A lone tryptophan, set in a loop, distinguished the site studied here, which otherwise consisted largely of β-strands and helical residues rich in tyrosine. The target was a transposase IS200-like domain-containing protein from Bacteroidota, possibly one domain of it, and the binder was a 77-residue miniprotein. All structures and binding outcomes were computational estimates, and none was measured.

Target sequence: MPVRFQHDQQPNSIYFVTFTCYKWLPLFRETNAYDAVYKWFDSLYRNNIYVTGYVIMPNHVHALLYFPQMPKSLNTIIGNAKRFLAYQIIRRLEEKKPLTCWIHCMPV

Starting binder: MTLAERAIAVVRRAAETDEPAYERLRSRDGDIIEVGVLGPREAGNIRRMSRMEAEEAAEILAEHIRILAAEGLLPPD

In silico complex, binder last:
Amino acid sequence: MPVRFQHDQQPNSIYFVTFTCYKWLPLFRETNAYDAVYKWFDSLYRNNIYVTGYVIMPNHVHALLYFPQMPKSLNTIIGNAKRFLAYQIIRRLEEKKPLTCWIHCMPV
Amino acid sequence: MTLAERAIAVVRRAAETDEPAYERLRSRDGDIIEVGVLGPREAGNIRRMSRMEAEEAAEILAEHIRILAAEGLLPPD
């Protein structure tokens, strides 16, 4: 959901963000990646973006973000945070499957 | 209570008490939903967030949970 800005002197808007796993696969369940979602929130906190509420489901996450000061590059910051979460999930998928299995199943 | 009603109750509890609320909910099929409202935990960093703003955030999340339930996107009860 996009952020709407009407006044410089008003509190920042609450921004609703979603992350949906590839093909709706329950990757949070399969990788037991609930702590990775909190690491994702930590990356937002480092950018002065605070998660005020969330729901983590087996195949997607919904979060409400609050900005004490509206960043100029909000979409870039959110996109980078989503990529960070995706990377965490991919790493856990790789750790979950034996390296021998990956080599055997992949043409390379 | 349905899974959606339980999740909404967590969200509203945080707004009502102005304190963080967190619960790990288990569906009928054993799936895990984690729901939380972490706004008041950050009070030192988000001190401009009023009670009215916290209530608005909770209502937005609760409404979204209702929509997910209506669309069949939550795990079963």

In the starting model, the binder's second strand paired with the target's sheet, with backbone hydrogen bonds from Glu34 to target Ile56 and from Gly36 to target Tyr54. Its second helix lay across target Phe16, Val55, His62 and Leu64. Each trial mutated the best binder so far, the incumbent, and was compared with it.

The first trial, p.Val35Gly + p.Ile46Lys + p.Leu61Lys, replaced a valine touching target Val55, an isoleucine against target Tyr50, and a helix leucine covering target Gly53, Tyr54 and Val55. The result was a large predicted loss, and the starting design stayed. No reliable complex emerged, plausibly because glycine and charged lysines were poor substitutes for hydrophobic packing.

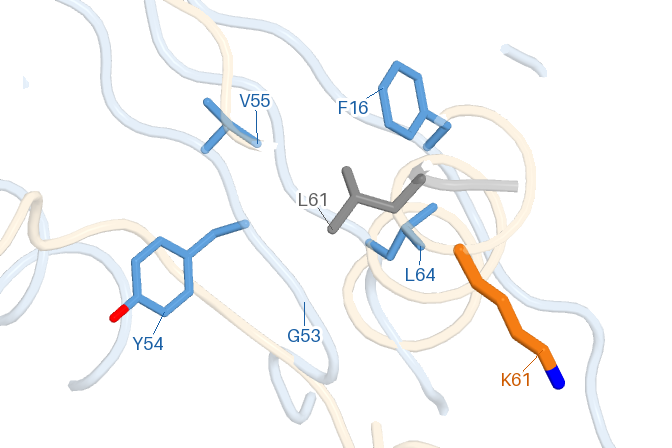
Superposed view of p.Leu61Lys near target Phe16, Gly53, Tyr54, Val55 and Leu64, with the old side chain gray, the new one orange and target residues blue. Dashes in these pictures mark polar contacts in a single prediction; only those that persist from model to model count as bonds in the text.

Trial 2 introduced p.Tyr22Arg + p.Glu53Leu + p.Leu74Phe. The first-strand tyrosine had grazed target Tyr38 and Tyr54, the helix glutamate had brushed target Ile14 and Tyr66, and the loop leucine had rested on target Met57. A predicted gain made this variant the incumbent. Arg22 lay against Tyr38 and hydrogen-bonded to it, Leu53 packed against Ile14 and Tyr66, and Phe74 kept the methionine contact. The new bond and a nonpolar side chain on a nonpolar patch may have outweighed some packing lost at target Val55 and Met57, though no mutation was tested alone.

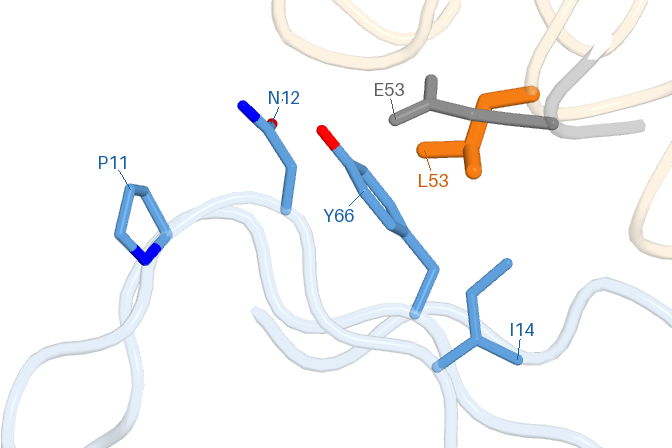
The p.Glu53Leu mutation beside target Pro11, Asn12, Ile14 and Tyr66.

In trial 3, p.Arg22Leu + p.Ile46Thr + p.Leu53Val altered the binder's partners for target Tyr38, Tyr50 and the Ile14–Tyr66 patch, respectively. A predicted loss followed. Val53 still reached its patch, but Leu22 lay against target Tyr54 without the hydrogen bond and Thr46 had no stable partner, either of which could have been costly.

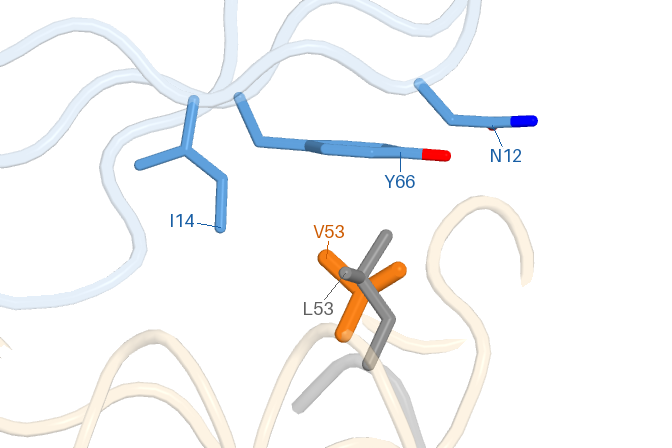
The p.Leu53Val mutation with target Asn12, Ile14 and Tyr66.

Trial 4 combined p.Arg24Tyr + p.Leu38Ala + p.Arg48Phe. Arg24 had skimmed target Tyr34, Leu38 had met target Thr52 through both backbone and side chain, and Arg48 had lacked a steady contact. The predicted loss was large, with no dependable binding arrangement. Shortening Leu38 perhaps removed support from the end of the paired strand.

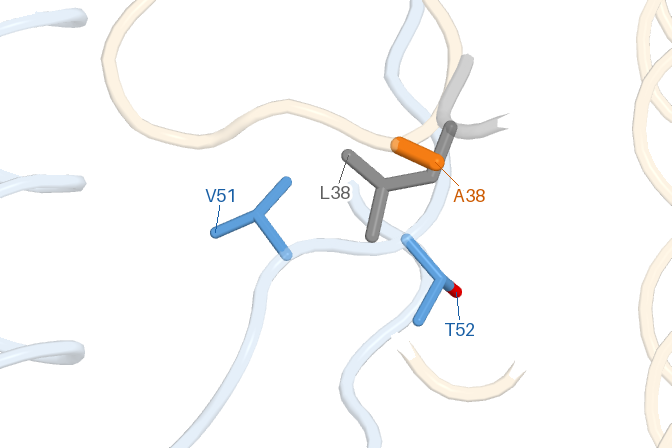
The p.Leu38Ala mutation near target Val51 and Thr52.

Next came p.Val35Ile + p.Met49Leu + p.Ala57Leu. Met49 had lain across target Thr52 and Tyr66, while Val35 was only lightly in touch with target Tyr54 and Val55, as was Ala57 with target Ile14, Thr52 and Leu64. This gave a predicted loss. Ile35 added little, and although Leu57 packed against the alanine's neighbours, Leu49 left Thr52 and binder Leu53 left Ile14, suggesting crowding.

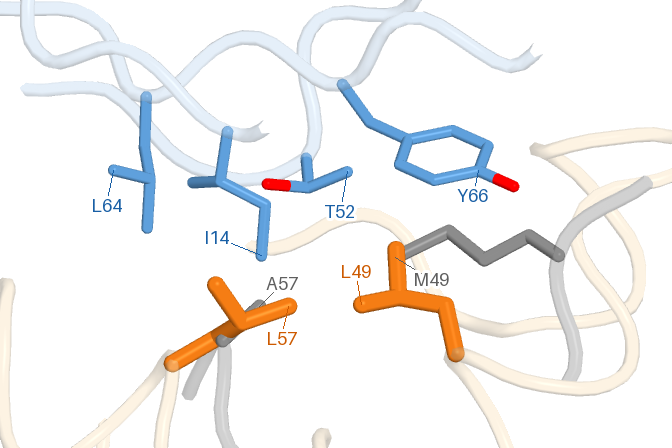
The p.Ala57Leu and p.Met49Leu mutations among target Ile14, Thr52, Leu64 and Tyr66.

Trial 6 tested p.Glu34Leu + p.Arg48Ala + p.Met49Leu. Besides its backbone pairing, the glutamate had packed against target Tyr34 and Ile56 and hydrogen-bonded to target Tyr38. Arg48 had been unengaged, and Met49 had covered target Thr52 and Tyr66. The variant showed a large predicted loss. Leu34 preserved pairing and packing but could not bond to the tyrosine hydroxyl, Leu49 scarcely reached Tyr66, and binder Ile32 lost its hold on target Tyr34. Packing gained elsewhere apparently did not compensate.

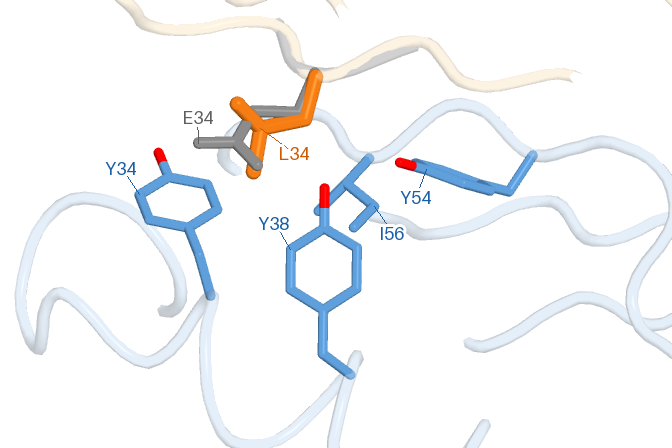
The p.Glu34Leu mutation with target Tyr34, Tyr38, Tyr54 and Ile56.

With p.Ile33Pro + p.Val37Ser + p.His64Gly, trial 7 changed an isoleucine on target Met57, a valine just reaching target Thr52 and Gly53, and a histidine that packed against target Phe16 and His62 and hydrogen-bonded to the latter. A large predicted loss resulted, and the complex could not be modelled with confidence. Proline tends to disrupt strands and glycine to loosen helices, so both binding elements may have suffered.

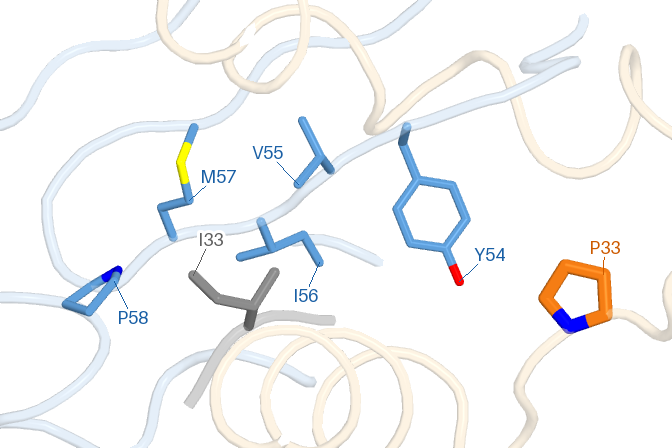
Superposed view of p.Ile33Pro along target Tyr54, Val55, Ile56, Met57 and Pro58.

Trial 8 made p.Gly36Ala + p.Leu38Phe + p.Leu73Ile, at residues that had paired with target Tyr54, paired with and packed against target Thr52, and touched target Trp24, respectively. It too brought a large predicted loss. The backbone bonds and tryptophan contact survived, but Ala36 and Phe38 both pressed on Tyr54, while packing against target Tyr34, Ile56 and Phe16 diminished. The added bulk may have disturbed the strand's seating.

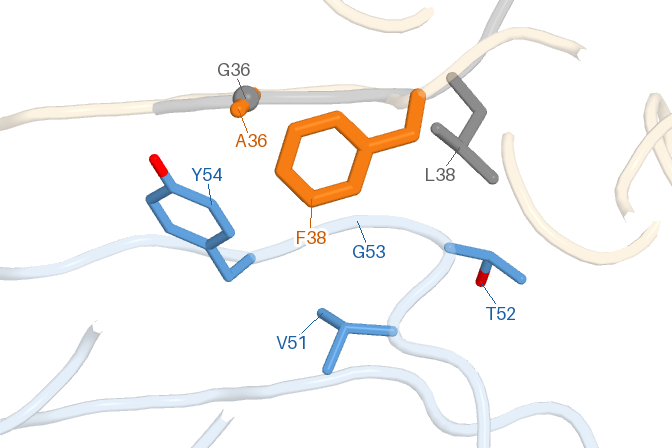
The p.Leu38Phe and p.Gly36Ala mutations beside target Val51, Thr52, Gly53 and Tyr54.

In trial 9, p.Ile33Trp + p.Glu34His + p.Phe74Tyr replaced the residues at 33 and 74 that rested on target Met57, together with the glutamate bonded to target Tyr38 and Ile56. The predicted loss was again large. His34 and Tyr74 retained their predecessors' contacts and Trp33 extended to target Pro58, but the binder shifted and gave up packing on target Tyr38, Tyr34 and Phe16. The larger rings possibly displaced it.

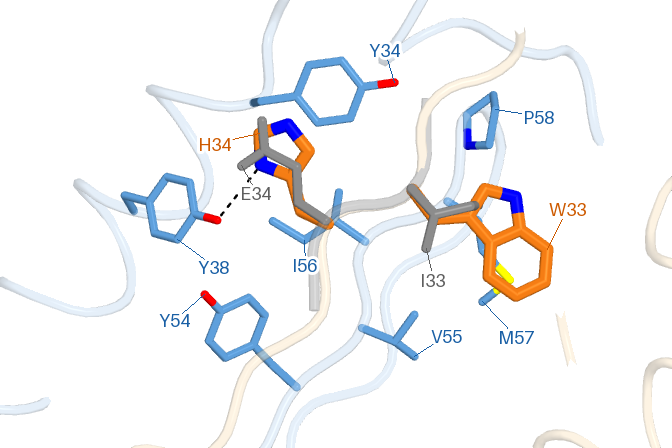
The p.Glu34His and p.Ile33Trp mutations with target Tyr34, Tyr38 and Tyr54 through Pro58.

Trial 10, p.Leu38Thr + p.Leu61His + p.Phe74Tyr, exchanged side chains lying on target Thr52, on Phe16 and Gly53, and on Met57, respectively. The outcome was a large predicted loss without a credible placement. As with the earlier lysine, a polar group at binder position 61 probably suited the hydrophobic sheet face poorly.

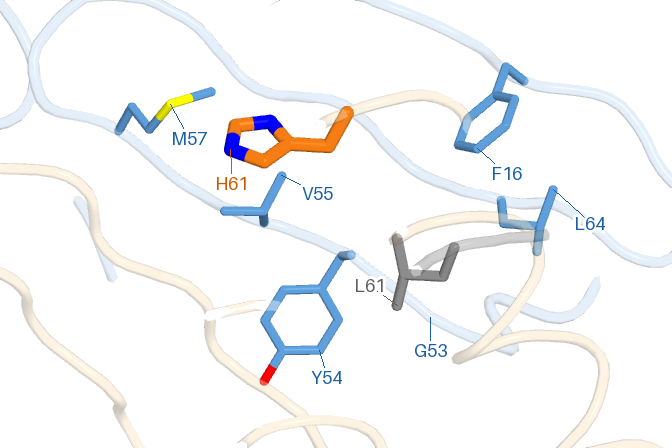
Superposed view of p.Leu61His near target Phe16, Gly53, Tyr54, Val55, Met57 and Leu64.

Trial 11 applied p.Gly36Asp + p.Ile46Val + p.Ile60Met. The glycine had paired with target Tyr54, Ile46 had touched target Tyr50, and Ile60 had covered target Phe16 and Leu64. A large predicted loss ensued. Asp36 added packing and a hydrogen bond to Tyr54, but Val46 lost its partner and Met60 traded Phe16 for target Ile14. Like alanine, aspartate at 36 coincided with binder Ile32 no longer packing on target Tyr34, hinting that a side chain there strained the pairing.

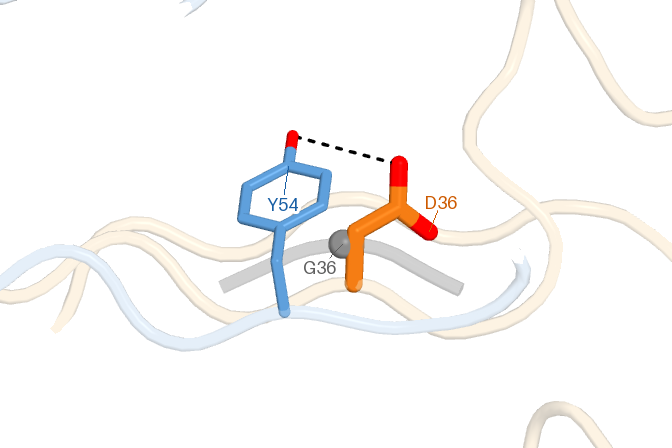
The p.Gly36Asp mutation against target Tyr54.

Trial 12 comprised p.Arg24Phe + p.Ile32Met + p.Arg48Ala. Ile32 had held target Tyr34 through packing and a backbone hydrogen bond, Arg24 had grazed the same tyrosine, and Arg48 had no regular partner. The predicted loss was large, and no trustworthy complex formed. The earlier contacts offered little explanation, although methionine favours strands less than isoleucine does.

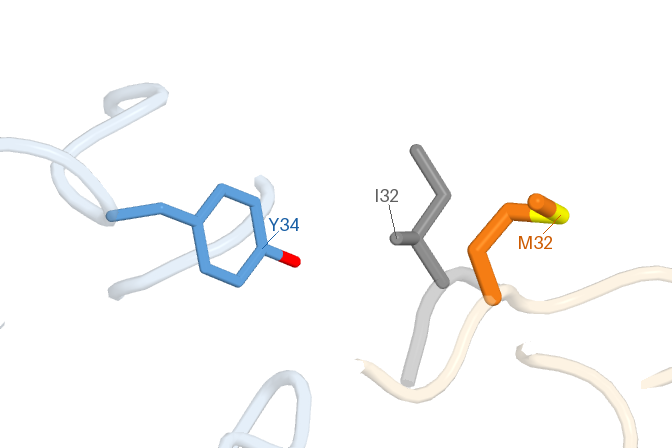
The p.Ile32Met mutation beside target Tyr34.

For trial 13, p.Arg22Leu + p.Arg48Met + p.Leu53Ile changed the arginine bonded to target Tyr38, the unengaged loop arginine, and the leucine on target Ile14 and Tyr66. This produced a predicted loss. Leu22 hardly reached Tyr38, Met48 only brushed target Tyr66 and Pro68, and Ile53 exchanged Ile14 for target Asn12. The missing hydrogen bond was again a plausible contributor.

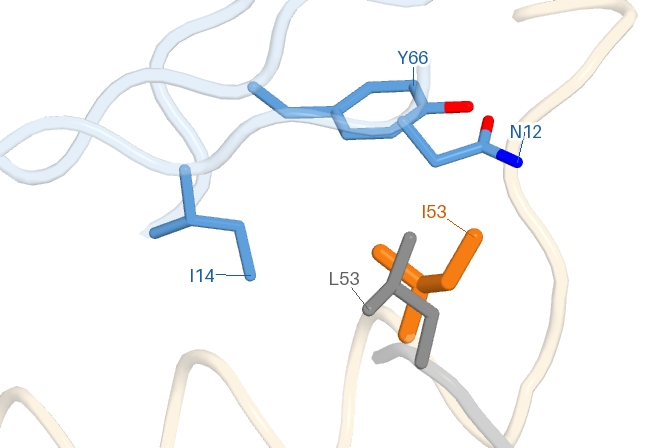
The p.Leu53Ile mutation with target Asn12, Ile14 and Tyr66.

Trial 14 examined p.Ile33Leu + p.Val37Tyr + p.Leu38Ile, at residues that had rested on target Met57, skimmed target Thr52 and Gly53, and gripped Thr52, respectively. The prediction was essentially unchanged, and the incumbent was retained. Leu33 also reached target Val55, Tyr37 packed against Thr52 and Gly53, and Ile38 kept the leucine's contacts. Similar aliphatic shapes seemed tolerated at 33 and 38, but extra contact brought no evident benefit.

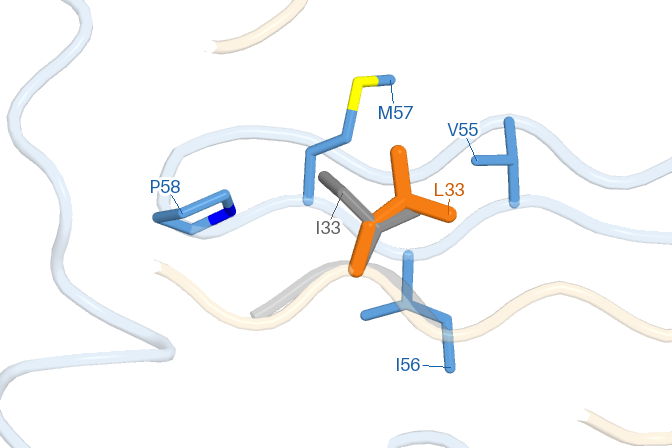
The p.Ile33Leu mutation near target Val55, Ile56, Met57 and Pro58.

Trial 15 introduced p.Ala15Tyr + p.Asn45Pro + p.Ala58Glu in the first helix, a loop and the second helix, at positions with no steady target contact. The set yielded a predicted gain and became the incumbent. Tyr15 hydrogen-bonded to the backbone of target Thr52, Pro45 lightly touched target Tyr50, Val51 and Thr52, and Glu58 made no lasting contact. Binder Leu38 moved its backbone bond from Thr52 to Val51 and reached target Phe41, while binder Val37 settled on Thr52. The new bond and a stiffer loop may have encouraged this rearrangement, but their contributions were not separated.

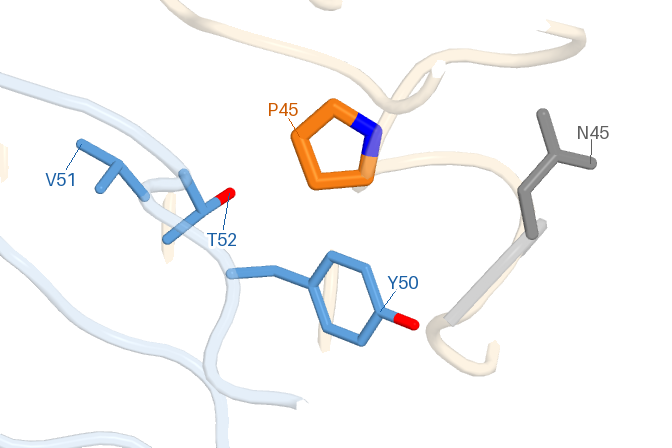
Superposed view of p.Asn45Pro beside target Tyr50, Val51 and Thr52.

In trial 16, p.Gly36Arg + p.Leu53Arg + p.Ile60Val altered the glycine paired with target Tyr54, the leucine on target Asn12, Ile14 and Tyr66, and the isoleucine on target Phe16 and Leu64. A large predicted loss left no convincing complex. Long, charged arginines were probably ill suited to both the close strand pairing and the largely nonpolar patch.

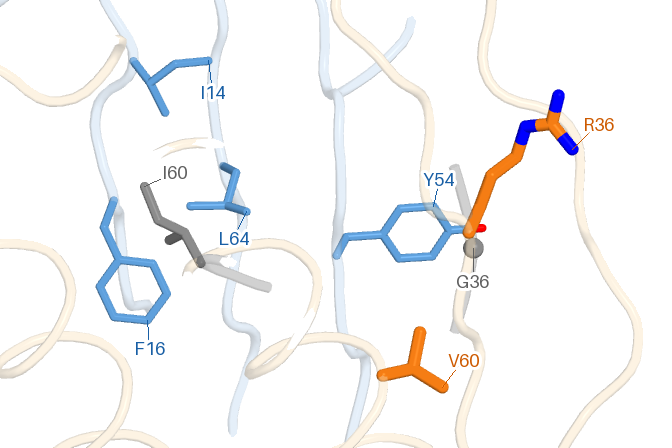
The p.Gly36Arg and p.Ile60Val mutations with target Ile14, Phe16, Tyr54 and Leu64.

Trial 17 tested p.Arg22Phe + p.Ile32Glu + p.Ile60Val, whose original residues had bonded to target Tyr38, held target Tyr34, and covered target Phe16 and Leu64, respectively. The result was a predicted loss. Val60 kept its contacts, but Phe22 packed on Tyr38 without bonding, and Glu32 merely grazed Tyr34 and lacked the backbone bond. Weaker attachment to these helical tyrosines was the likely cause.

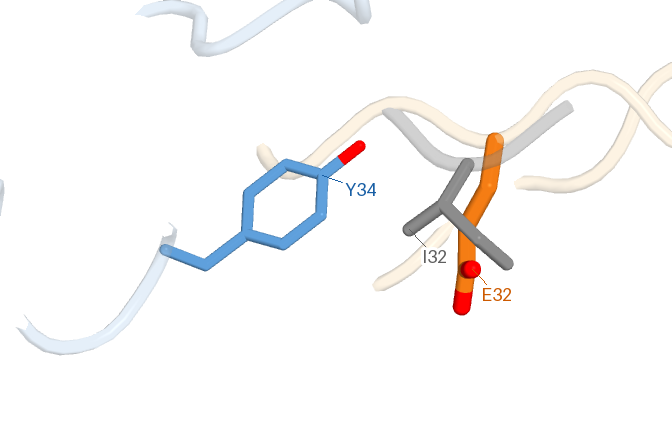
The p.Ile32Glu mutation next to target Tyr34.

The best design was therefore that of trial 15, carrying p.Ala15Tyr + p.Tyr22Arg + p.Asn45Pro + p.Glu53Leu + p.Ala58Glu + p.Leu74Phe. It showed a large predicted gain over the start and a confidently modelled interface.

Final binder: MTLAERAIAVVRRAYETDEPARERLRSRDGDIIEVGVLGPREAGPIRRMSRMLAEEAEEILAEHIRILAAEGLFPPD

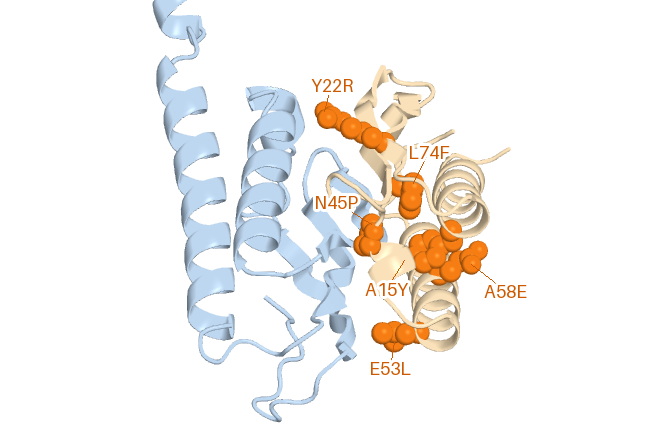
The final complex, with the target pale blue, the binder pale orange and side chains differing from the start as orange spheres.

Because mutations were always tested together, preferences at single positions remained inferences. The predictions favoured a binder strand and adjoining loop paired with target Ile56, Tyr54 and Val51, with glycine at 36 and medium-sized aliphatic residues at 32, 33 and 38. They also favoured polar partners around that strand: Arg22 and Glu34 for target Tyr38, Tyr15 for the backbone of target Thr52, Asp31 for a salt bridge with target Arg29, and Arg48, which in the final model bonded to target Tyr50.

On the sheet face, the preferred binder placed Met49 and Leu53 against target Tyr66, Ile60 and Leu61 over target Phe16 and Leu64, and His64 at target His62, while Leu73 and Phe74 covered target Trp24 and Met57. The predictions argued against proline in the paired strand, a side chain at 36, large rings at 33 or 38, polar or charged residues at 53 or 61, and purely hydrophobic replacements for the partners of target Tyr38.